Interviewer: A phenylalanine sits on a loop of our target, the flagellar assembly factor FliW. How does the starting minibinder meet it?

The target is: MQAMTQQTTTAPASQTISDNQGASMMSEPMHSDVSHKDGATLTFNTRFGTVELREDRLLEFPQGLFGFRECTQFGLAKLPSVEGSPLLLLQCVNQPSIAFLVADPSQLGVDITKDDISEALAETSMSASDTQFLTILTLYDQGDSYYLTANLKAPVLINSANRTGQQFIFSNKSYSTQHKL

The starting binder is: SSRDLRVEPLPIYLTDGKVLVLFRAQTKTPSPNRRFKVKIIEVEDTPEGLEEAYRLFREWKREVEAQ

This is the structural model for those sequences.
Amino acid sequence: MQAMTQQTTTAPASQTISDNQGASMMSEPMHSDVSHKDGATLTFNTRFGTVELREDRLLEFPQGLFGFRECTQFGLAKLPSVEGSPLLLLQCVNQPSIAFLVADPSQLGVDITKDDISEALAETSMSASDTQFLTILTLYDQGDSYYLTANLKAPVLINSANRTGQQFIFSNKSYSTQHKL
Amino acid sequence: SSRDLRVEPLPIYLTDGKVLVLFRAQTKTPSPNRRFKVKIIEVEDTPEGLEEAYRLFREWKREVEAQ
């Protein structure tokens, strides 16, 4: 039995996803606090509000993410305070302070080419109909302005058929790890 | 592409009293790696902050659409 008292605390905003310019494949997480709910769901307090993840929908990342190789279990959630957002939260379960802001790049105006999609599917032995491509996003602060970047070179691939995920590096050198949106 | 995204700003409310506002606007010259432009700003979660966000959006949208 996994019955635990749910704790709902506002996650401190003391650490935000920061610029990752020098670590070409590594992305900076957003930090979250965790509490557990009885059996069926897990609860995380994030800067976007409270996120609930279903235990039976969790994703296994056997290789983690670049720079976060020990983060091997994630949940994917909509942002709780907004409807219709292209932005999703990729919340690490086994290291609850770690989460990433992600999106389907087509929802941000960027199309990955068919050839690059085929490369990723072939190299990972995944089928197109089961695969979701997500880019990790970084909010970049240049002091007097903000912009959002997407890591187009190293997307996250989620296999819905077996609930696994991995980060893949495209061979196409035109993709940036910090594509300004 | 006929799949245009919303032209209205999208507010994303944070727990610290701030709002991230996502702007999206179509350019005259879309390409596969930039079918439209995106911008995020941060404002206060107040009527005045949101009014500022809409003002900035209209100005930015005009600039983007002229490109």
């Amino acid at each position: 039995m996994q019955a635990m008292t749910q704790q709902t605390t506002t996650a401190p905003a003391s650490q935000t996803i920061s610029d990752n310019q020098g670590a070409s494949m590594m992305s900076e997480p957003m930090h979250s606090d965790v509490s557990h709910k009885d059996g069926a769901t897990l609860t995380f307090n994030t800067r976007f509000g409270t996120v609930e993840l279903r235990e039976d929908r969790l994703l296994e990342f056997p290789q983690g993410l670049f720079g976060f190789r020990e983060c091997t279990q994630f949940g994917l959630a909509k942002l709780p305070s907004v409807e219709g957002s292209p932005l999703l939260l990729l919340q690490c379960v086994n290291q609850p302070s770690i989460a990433f802001l992600v999106a389907d790049p087509s929802q941000l105006g960027v199309d990955i080419t068919k050839d690059d999609i085929s490369e990723a599917l072939a190299e990972t032995s995944m089928s197109a109909s089961d695969t979701q491509f997500l880019t990790i996003l970084t909010l970049y602060d240049q002091g007097d302005s903000y912009y959002l970047t997407a890591n187009l070179k190293a997307p996250v691939l989620i296999n819905s058929a077996n609930r696994t995920g991995q980060q893949f590096i495209f061979s196409n050198k035109s993709y940036s790890t910090q594509h300004k949106l | 592409s006929s799949r245009d995204l919303r032209v209205e700003p999208l507010p994303i409310y944070l727990t610290d009293g701030k709002v991230l506002v996502l702007f999206r606007a179509q350019t005259k010259t879309p390409s596969p790696n930039r079918r439209f432009k995106v911008k995020i700003i941060e404002v206060e979660d107040t009527p005045e902050g949101l009014e500022e966000a809409y003002r900035l959006f209209r100005e930015w949208k005009r600039e983007v659409e002229a490109q």

Designer: Ile12 and Leu14, on the binder's first strand, lie against that residue, target Phe48. The third strand covers target Leu108, Leu139, Leu148 and Leu181. Every structure and outcome here is computed, not measured.

Interviewer: Would you expect valine in place of the binder's Pro11, with isoleucine in place of Leu50, to loosen its hold?

Designer: Yes, the predicted hold loosens greatly, so both are dropped. Pro11, on the first strand, only grazes target Val82, and Leu50, in the helix, has no lasting target contact. The variant cannot be placed reliably, and the contacts don't explain why.

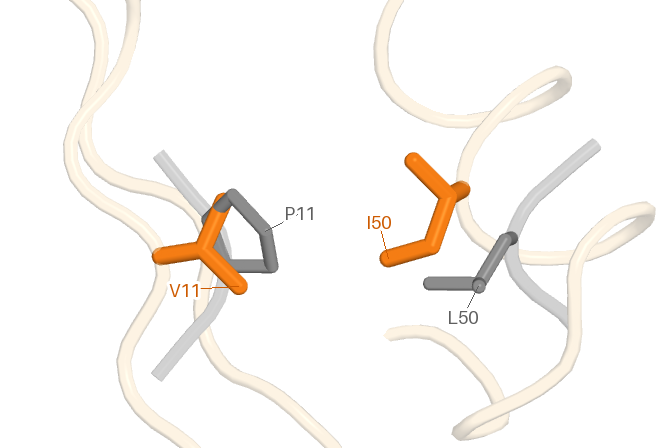
Valine in place of Pro11 and isoleucine in place of Leu50, with old side chains gray and new ones orange; target residues, blue in close-ups, are too distant to appear. Each close-up shows one of several predicted models, with close polar atoms joined by dashes; the text follows the consensus of the predictions, so the two can differ.

Interviewer: With serine in place of Thr15 and leucine in place of Gln26, is the binder a weaker or stronger partner?

Designer: Stronger, the prediction says, and both carry forward. Loop residue 15 keeps its backbone pairing with target Arg47, and serine adds a hydrogen bond to that backbone. Position 26, on the second strand, makes no steady contact either way. Binder Arg24 also gains contacts while Ile12 loses some, so the credit can't be assigned.

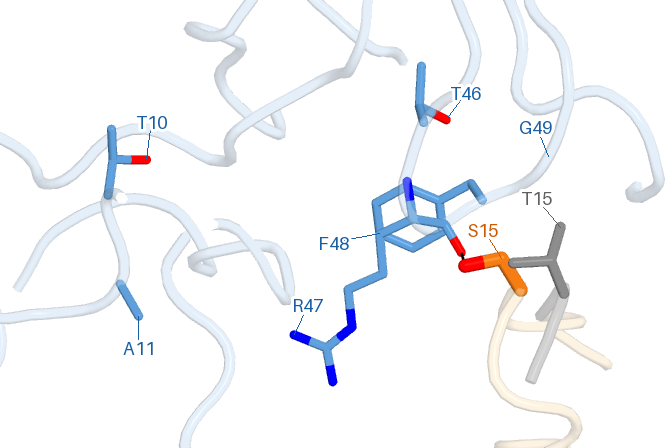
Serine in place of Thr15, near target Thr46, Arg47 and Phe48.

Interviewer: Tell me whether tyrosine in place of Leu10 affects binding.

Designer: It seems to: predicted binding weakens, so leucine stays. On the first strand, leucine touches target Ser85 and Pro86, and the larger ring also reaches Val82 and Gly84. But binder Ser15 and Asn33 lose hydrogen bonds, which may outweigh that gain.

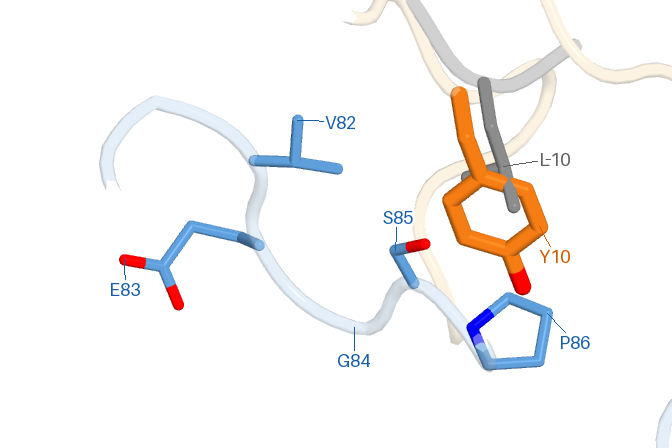
Tyrosine in place of Leu10, beside target Val82 through Pro86.

Interviewer: Does arginine in place of Glu42 sacrifice binding strength?

Designer: Yes, a great deal in the prediction, and it is discarded. Glu42, on the third strand, hydrogen-bonds to target Tyr146. With arginine no dependable complex emerges, perhaps because a longer, positive side chain fits poorly there.

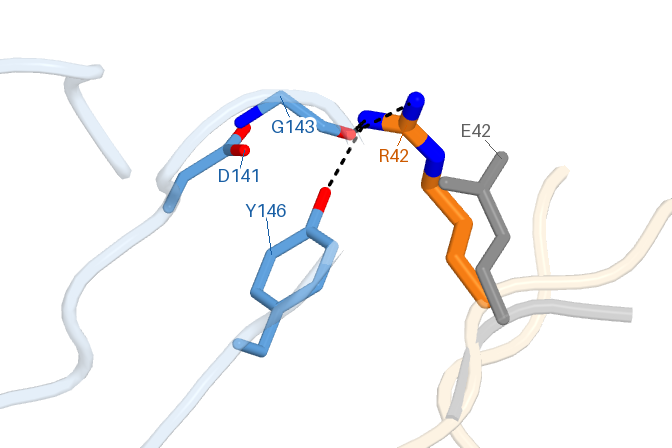
Arginine in place of Glu42, near target Asp141, Gly143 and Tyr146.

Interviewer: Would you expect tyrosine in place of Leu10, valine in place of Pro11 and lysine in place of Tyr13 to loosen the hold?

Designer: No, the modelled hold tightens, making this the best design so far. Tyr10 spreads over the same target loop and now hydrogen-bonds to its Gly84 backbone. Lys13 bonds through its backbone to target Ser81, where tyrosine only packed, and Val11 skims the surface. Tyrosine at 10 hurts alone, so its value apparently depends on its neighbours.

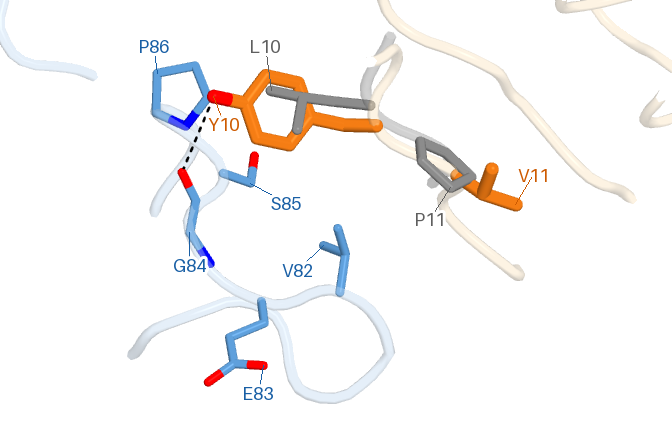
Tyrosine in place of Leu10 and valine in place of Pro11, beside target Val82 through Pro86.

Interviewer: Does alanine in place of Val19 make a weaker or stronger partner?

Designer: Stronger, as computed, and it is kept. Neither side chain at this second-strand position steadily touches the target. However, binder Leu20, Val38 and Ile40 gain packing against target Leu139, Leu108 and Tyr147 respectively, so the smaller residue may let the sheet settle differently.

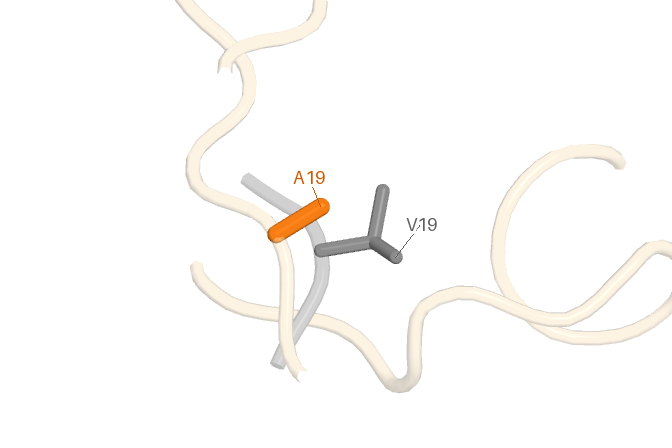
Alanine in place of Val19, with no target residue near enough to draw.

Interviewer: Tell me whether glycine in place of Ser31 and leucine in place of Val38 affect binding.

Designer: They seem to: predicted binding weakens sharply, and the pair is set aside. Glycine gives up the loop's faint touch on target Gly109. On the third strand, leucine keeps target Leu108 but loses Leu181. Binder Pro32 and Arg34 also lose backbone pairing with target Asp111 and Gly109, suggesting a disturbed loop.

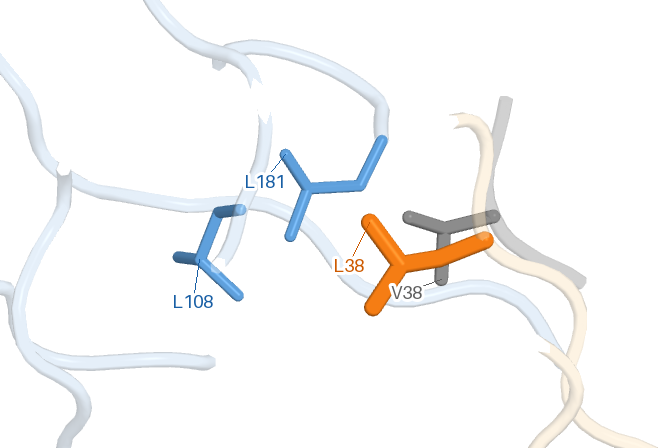
Leucine in place of Val38, with target Leu108 and Leu181.

Interviewer: Take those two edits again, plus isoleucine in place of Val7 and serine in place of Thr27. Does that sacrifice strength?

Designer: No, predicted strength improves, and all four carry forward. The binder shifts: Gly31's backbone bonds to target Asp111, Leu38 rests on target Leu181 alone, and Arg24 gains a hydrogen bond to target Gln107. Strand positions 7 and 27 have no steady target contact before or after, so together they presumably change how the binder accommodates the other pair.

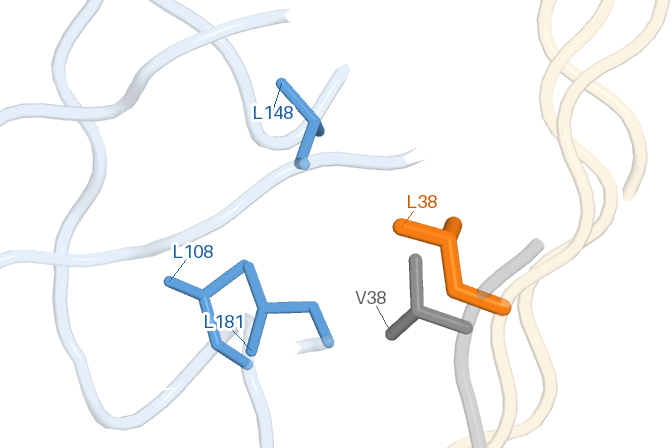
Leucine in place of Val38, with target Leu108, Leu148 and Leu181.

Interviewer: Would you expect glutamine in place of Glu42 to loosen the hold?

Designer: No, the predicted hold is about the same, and glutamate stays. Both pack against target Tyr146 and hydrogen-bond to it, which suggests the negative charge is dispensable.

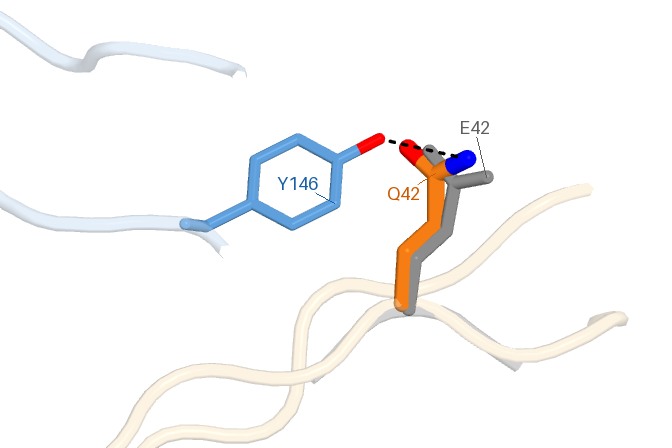
Glutamine in place of Glu42, beside target Tyr146.

Interviewer: This round puts phenylalanine in place of Tyr10, methionine in place of Leu20, leucine in place of Gly31 and tyrosine in place of Ile40. Weaker or stronger?

Designer: Much weaker, by prediction, so none is kept. Phe10 preserves the ring's packing, but residue 20 trades target Tyr146 for Leu139. Positions 31 and 40 lose their backbone bonds to target Asp111 and Tyr146. Bulkier side chains may keep those backbones from approaching, though no edit is isolated.

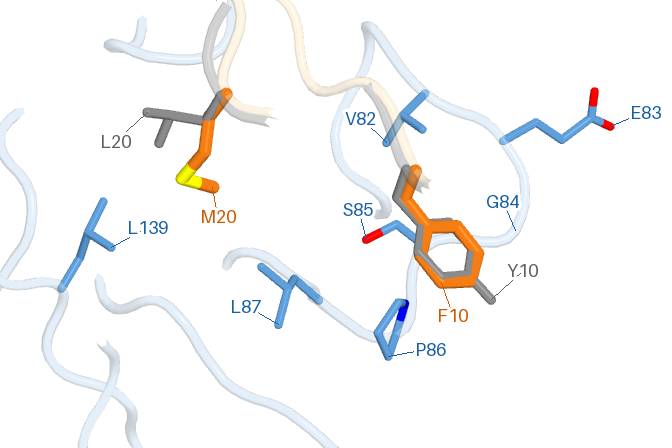
Phenylalanine in place of Tyr10 and methionine in place of Leu20, with target Val82 through Leu87 and Leu139.

Interviewer: Tell me whether serine in place of Tyr10, valine in place of Phe36 and glycine in place of Glu42 affect binding.

Designer: They seem to: computed binding falls steeply, and they are dropped. The binder shifts, and Ser10 bonds to target Gly84 but misses Val82 and Pro86. On the third strand, Val36 falls short of target Leu181 and Gly42 hardly meets target Tyr146. Every side chain shrinks, so lost packing is a plausible cause.

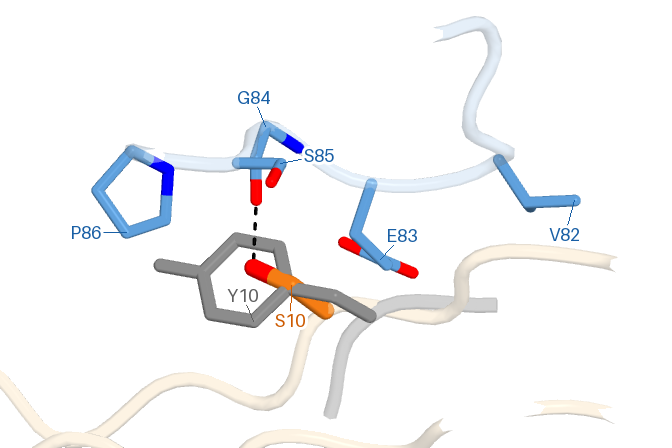
Serine in place of Tyr10, beside target Val82 through Pro86.

Interviewer: Do phenylalanine in place of Tyr10, tryptophan in place of Lys13 and serine in place of Pro32 sacrifice strength?

Designer: Yes, predicted strength drops heavily, and the best design so far stands. The binder docks differently: Phe10 leaves its usual patch for target Gln132, and Trp13 lies on target Ser160 instead of Ser81. Loop position 32 has no stable contact either way. Which edit drives the move is unclear.

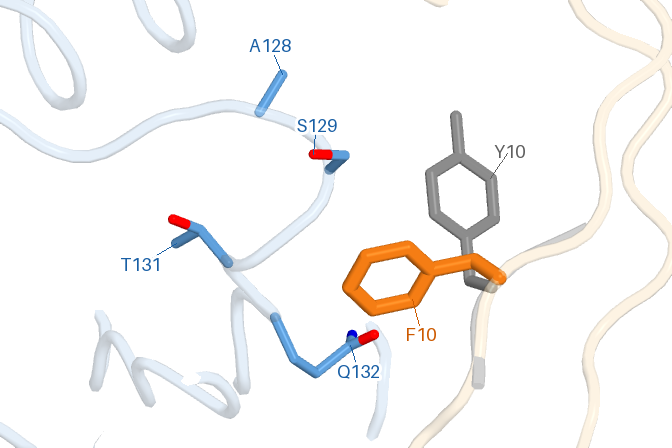
Phenylalanine in place of Tyr10, with the old binder laid onto the new pose, near target Ala128, Ser129, Thr131 and Gln132.

Interviewer: Would you expect a looser hold from methionine in place of Ser1, valine in place of Arg24, and prolines in place of Arg34 and Phe36?

Designer: Yes, far looser as modelled, so all are rejected. Val24 loses arginine's hydrogen bonds to target Gln107. Pro34 loses the salt bridge to target Asp111 and the bond to Ser106, while Pro36 keeps target Gly109 but loses Leu108 and Leu181. Proline lacks a backbone hydrogen-bond donor and may also distort the strand. Position 1 stays out of the interface.

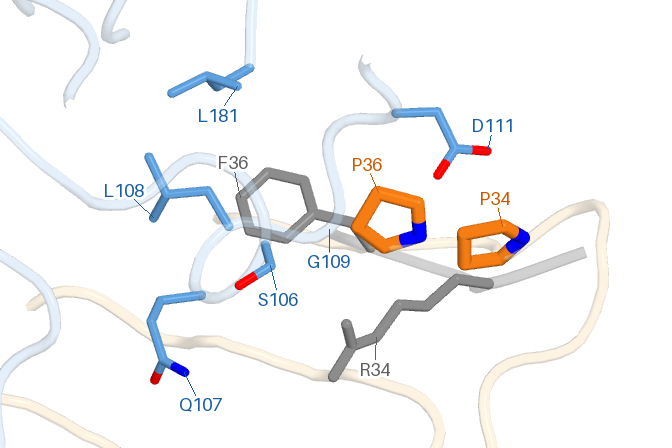
Prolines in place of Arg34 and Phe36, near target Ser106 through Gly109, Asp111 and Leu181.

Interviewer: Is the variant with histidine in place of Tyr10 a weaker or stronger partner?

Designer: Weaker, it appears from the prediction, so tyrosine stays. Histidine retains target Ser85 and Pro86 but not Val82 or Gly84, and binder Lys13 lets go of target Ser81. The smaller, more polar ring probably covers this loop less well.

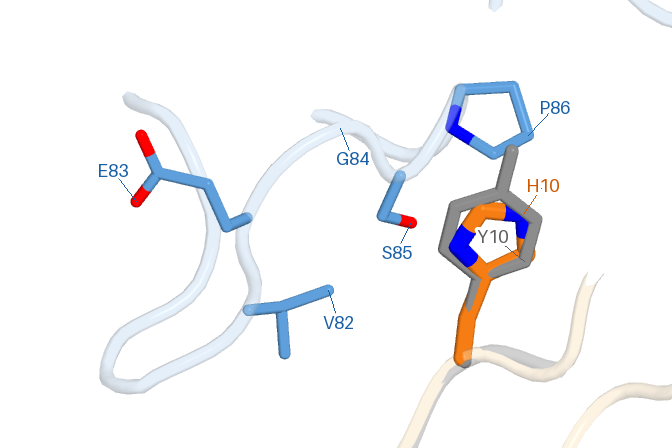
Histidine in place of Tyr10, beside target Val82 through Pro86.

Interviewer: Tell me whether proline in place of Val11, arginine in place of Lys13 and lysine in place of Arg24 affect binding.

Designer: They don't appear to in the prediction, and they aren't adopted. Position 11 still only brushes the target, and Arg13 keeps the contacts with target Ser81. Lys24 loses packing on target Pro86 but still bonds to Gln107, so either long, positive side chain seems to serve.

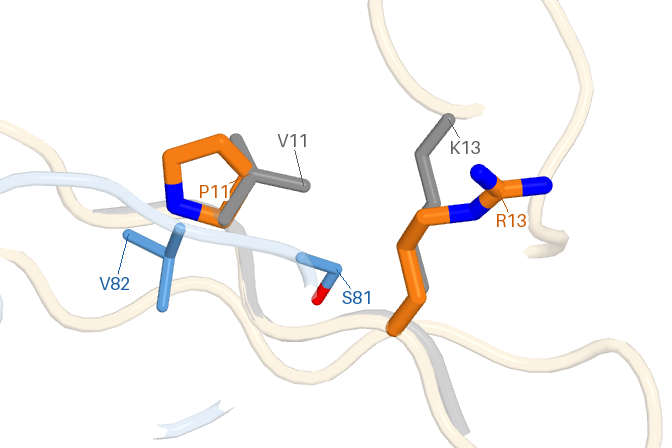
Arginine in place of Lys13 and proline in place of Val11, beside target Ser81 and Val82.

Interviewer: Do asparagine in place of Leu20, valine in place of Arg24 and alanine in place of Leu26 sacrifice strength?

Designer: Yes, the predicted loss is large, and none carries forward. Beforehand, Leu20 lies against target Tyr146, while Arg24 and Leu26 engage target Gln107. Afterwards the binder has no trustworthy placement, possibly because the second strand loses both nonpolar surface and reach.

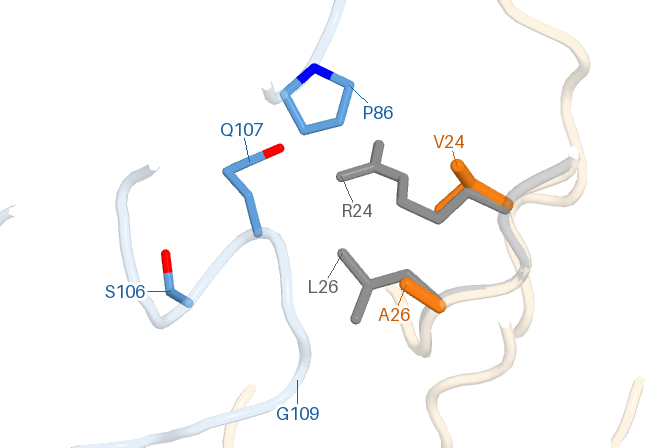
Valine in place of Arg24 and alanine in place of Leu26, laid onto the earlier design's pose, near target Pro86, Ser106, Gln107 and Gly109.

Interviewer: Would you expect glutamate in place of Leu14, lysine in place of Phe36 and valine in place of Ile40 to loosen the hold?

Designer: Yes, the computed hold loosens drastically, and they are discarded. Leu14 normally meets target Phe48, Phe36 covers target Leu108 and Leu181, and Ile40 lies along target Tyr146 through Leu148. No convincing complex forms. Burying charges against nonpolar patches is a likely cost, though valine may contribute.

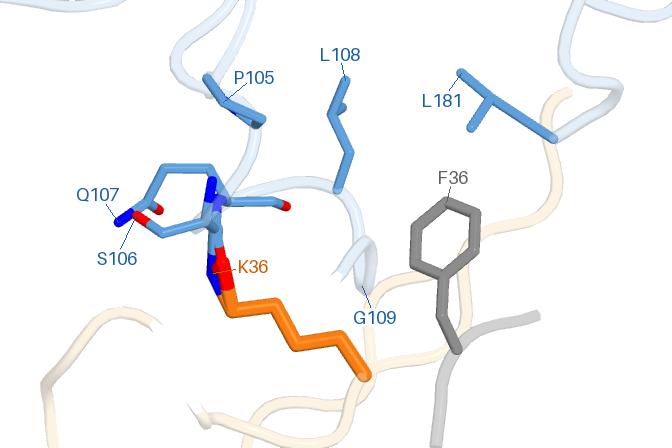
Lysine in place of Phe36, near target Pro105 through Gly109 and Leu181.

Interviewer: Which design comes out best overall?

Designer: The one from the eighth round, predicted to bind far better than the start. It carries Ile7, Tyr10, Val11, Lys13, Ser15, Ala19, Leu26, Ser27, Gly31 and Leu38.

Its sequence is: SSRDLRIEPYVIKLSDGKALVLFRALSKTPGPNRRFKLKIIEVEDTPEGLEEAYRLFREWKREVEAQ

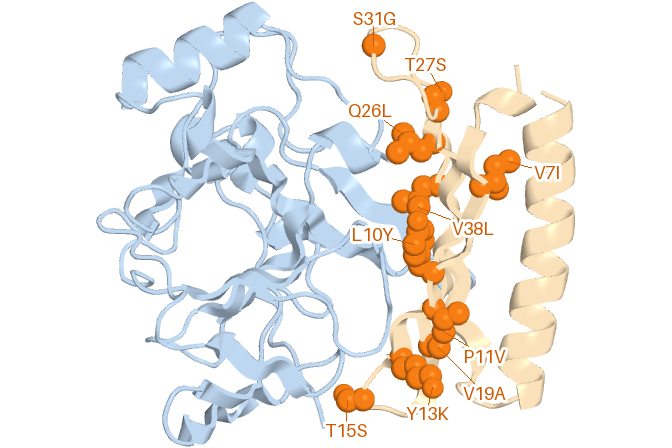
The final complex, with the target pale blue, the binder pale orange and side chains that differ from the start as orange spheres.

Interviewer: So what does this target want from a binder?

Designer: The predictions favor nonpolar side chains across the binder's sheet: Ile12 and Leu14 on target Phe48, Phe36 on target Leu108 and Leu181 with Leu38 alongside, and Leu20 and Ile40 at target Tyr146. They favor tyrosine at 10 over the target loop from Val82 to Pro86, given suitable neighbours.

Around that packing they favor hydrogen bonds: small residues at 15 and 31 for target Arg47 and Asp111, arginine or lysine at 24 for target Gln107, and glutamate or glutamine at 42 for target Tyr146. Binder Arg34 supplies a salt bridge to target Asp111.

They disfavor arginine at 42 and histidine at 10. Less certainly, because those edits come in groups, they disfavor charges at 14 and 36, prolines at 34 and 36, extra bulk at 31 and 40, and trimming several contacting side chains at once. Positions outside the interface matter too, as alanine at 19 suggests, and an edit that weakens predicted binding in one setting can belong to a better design in another.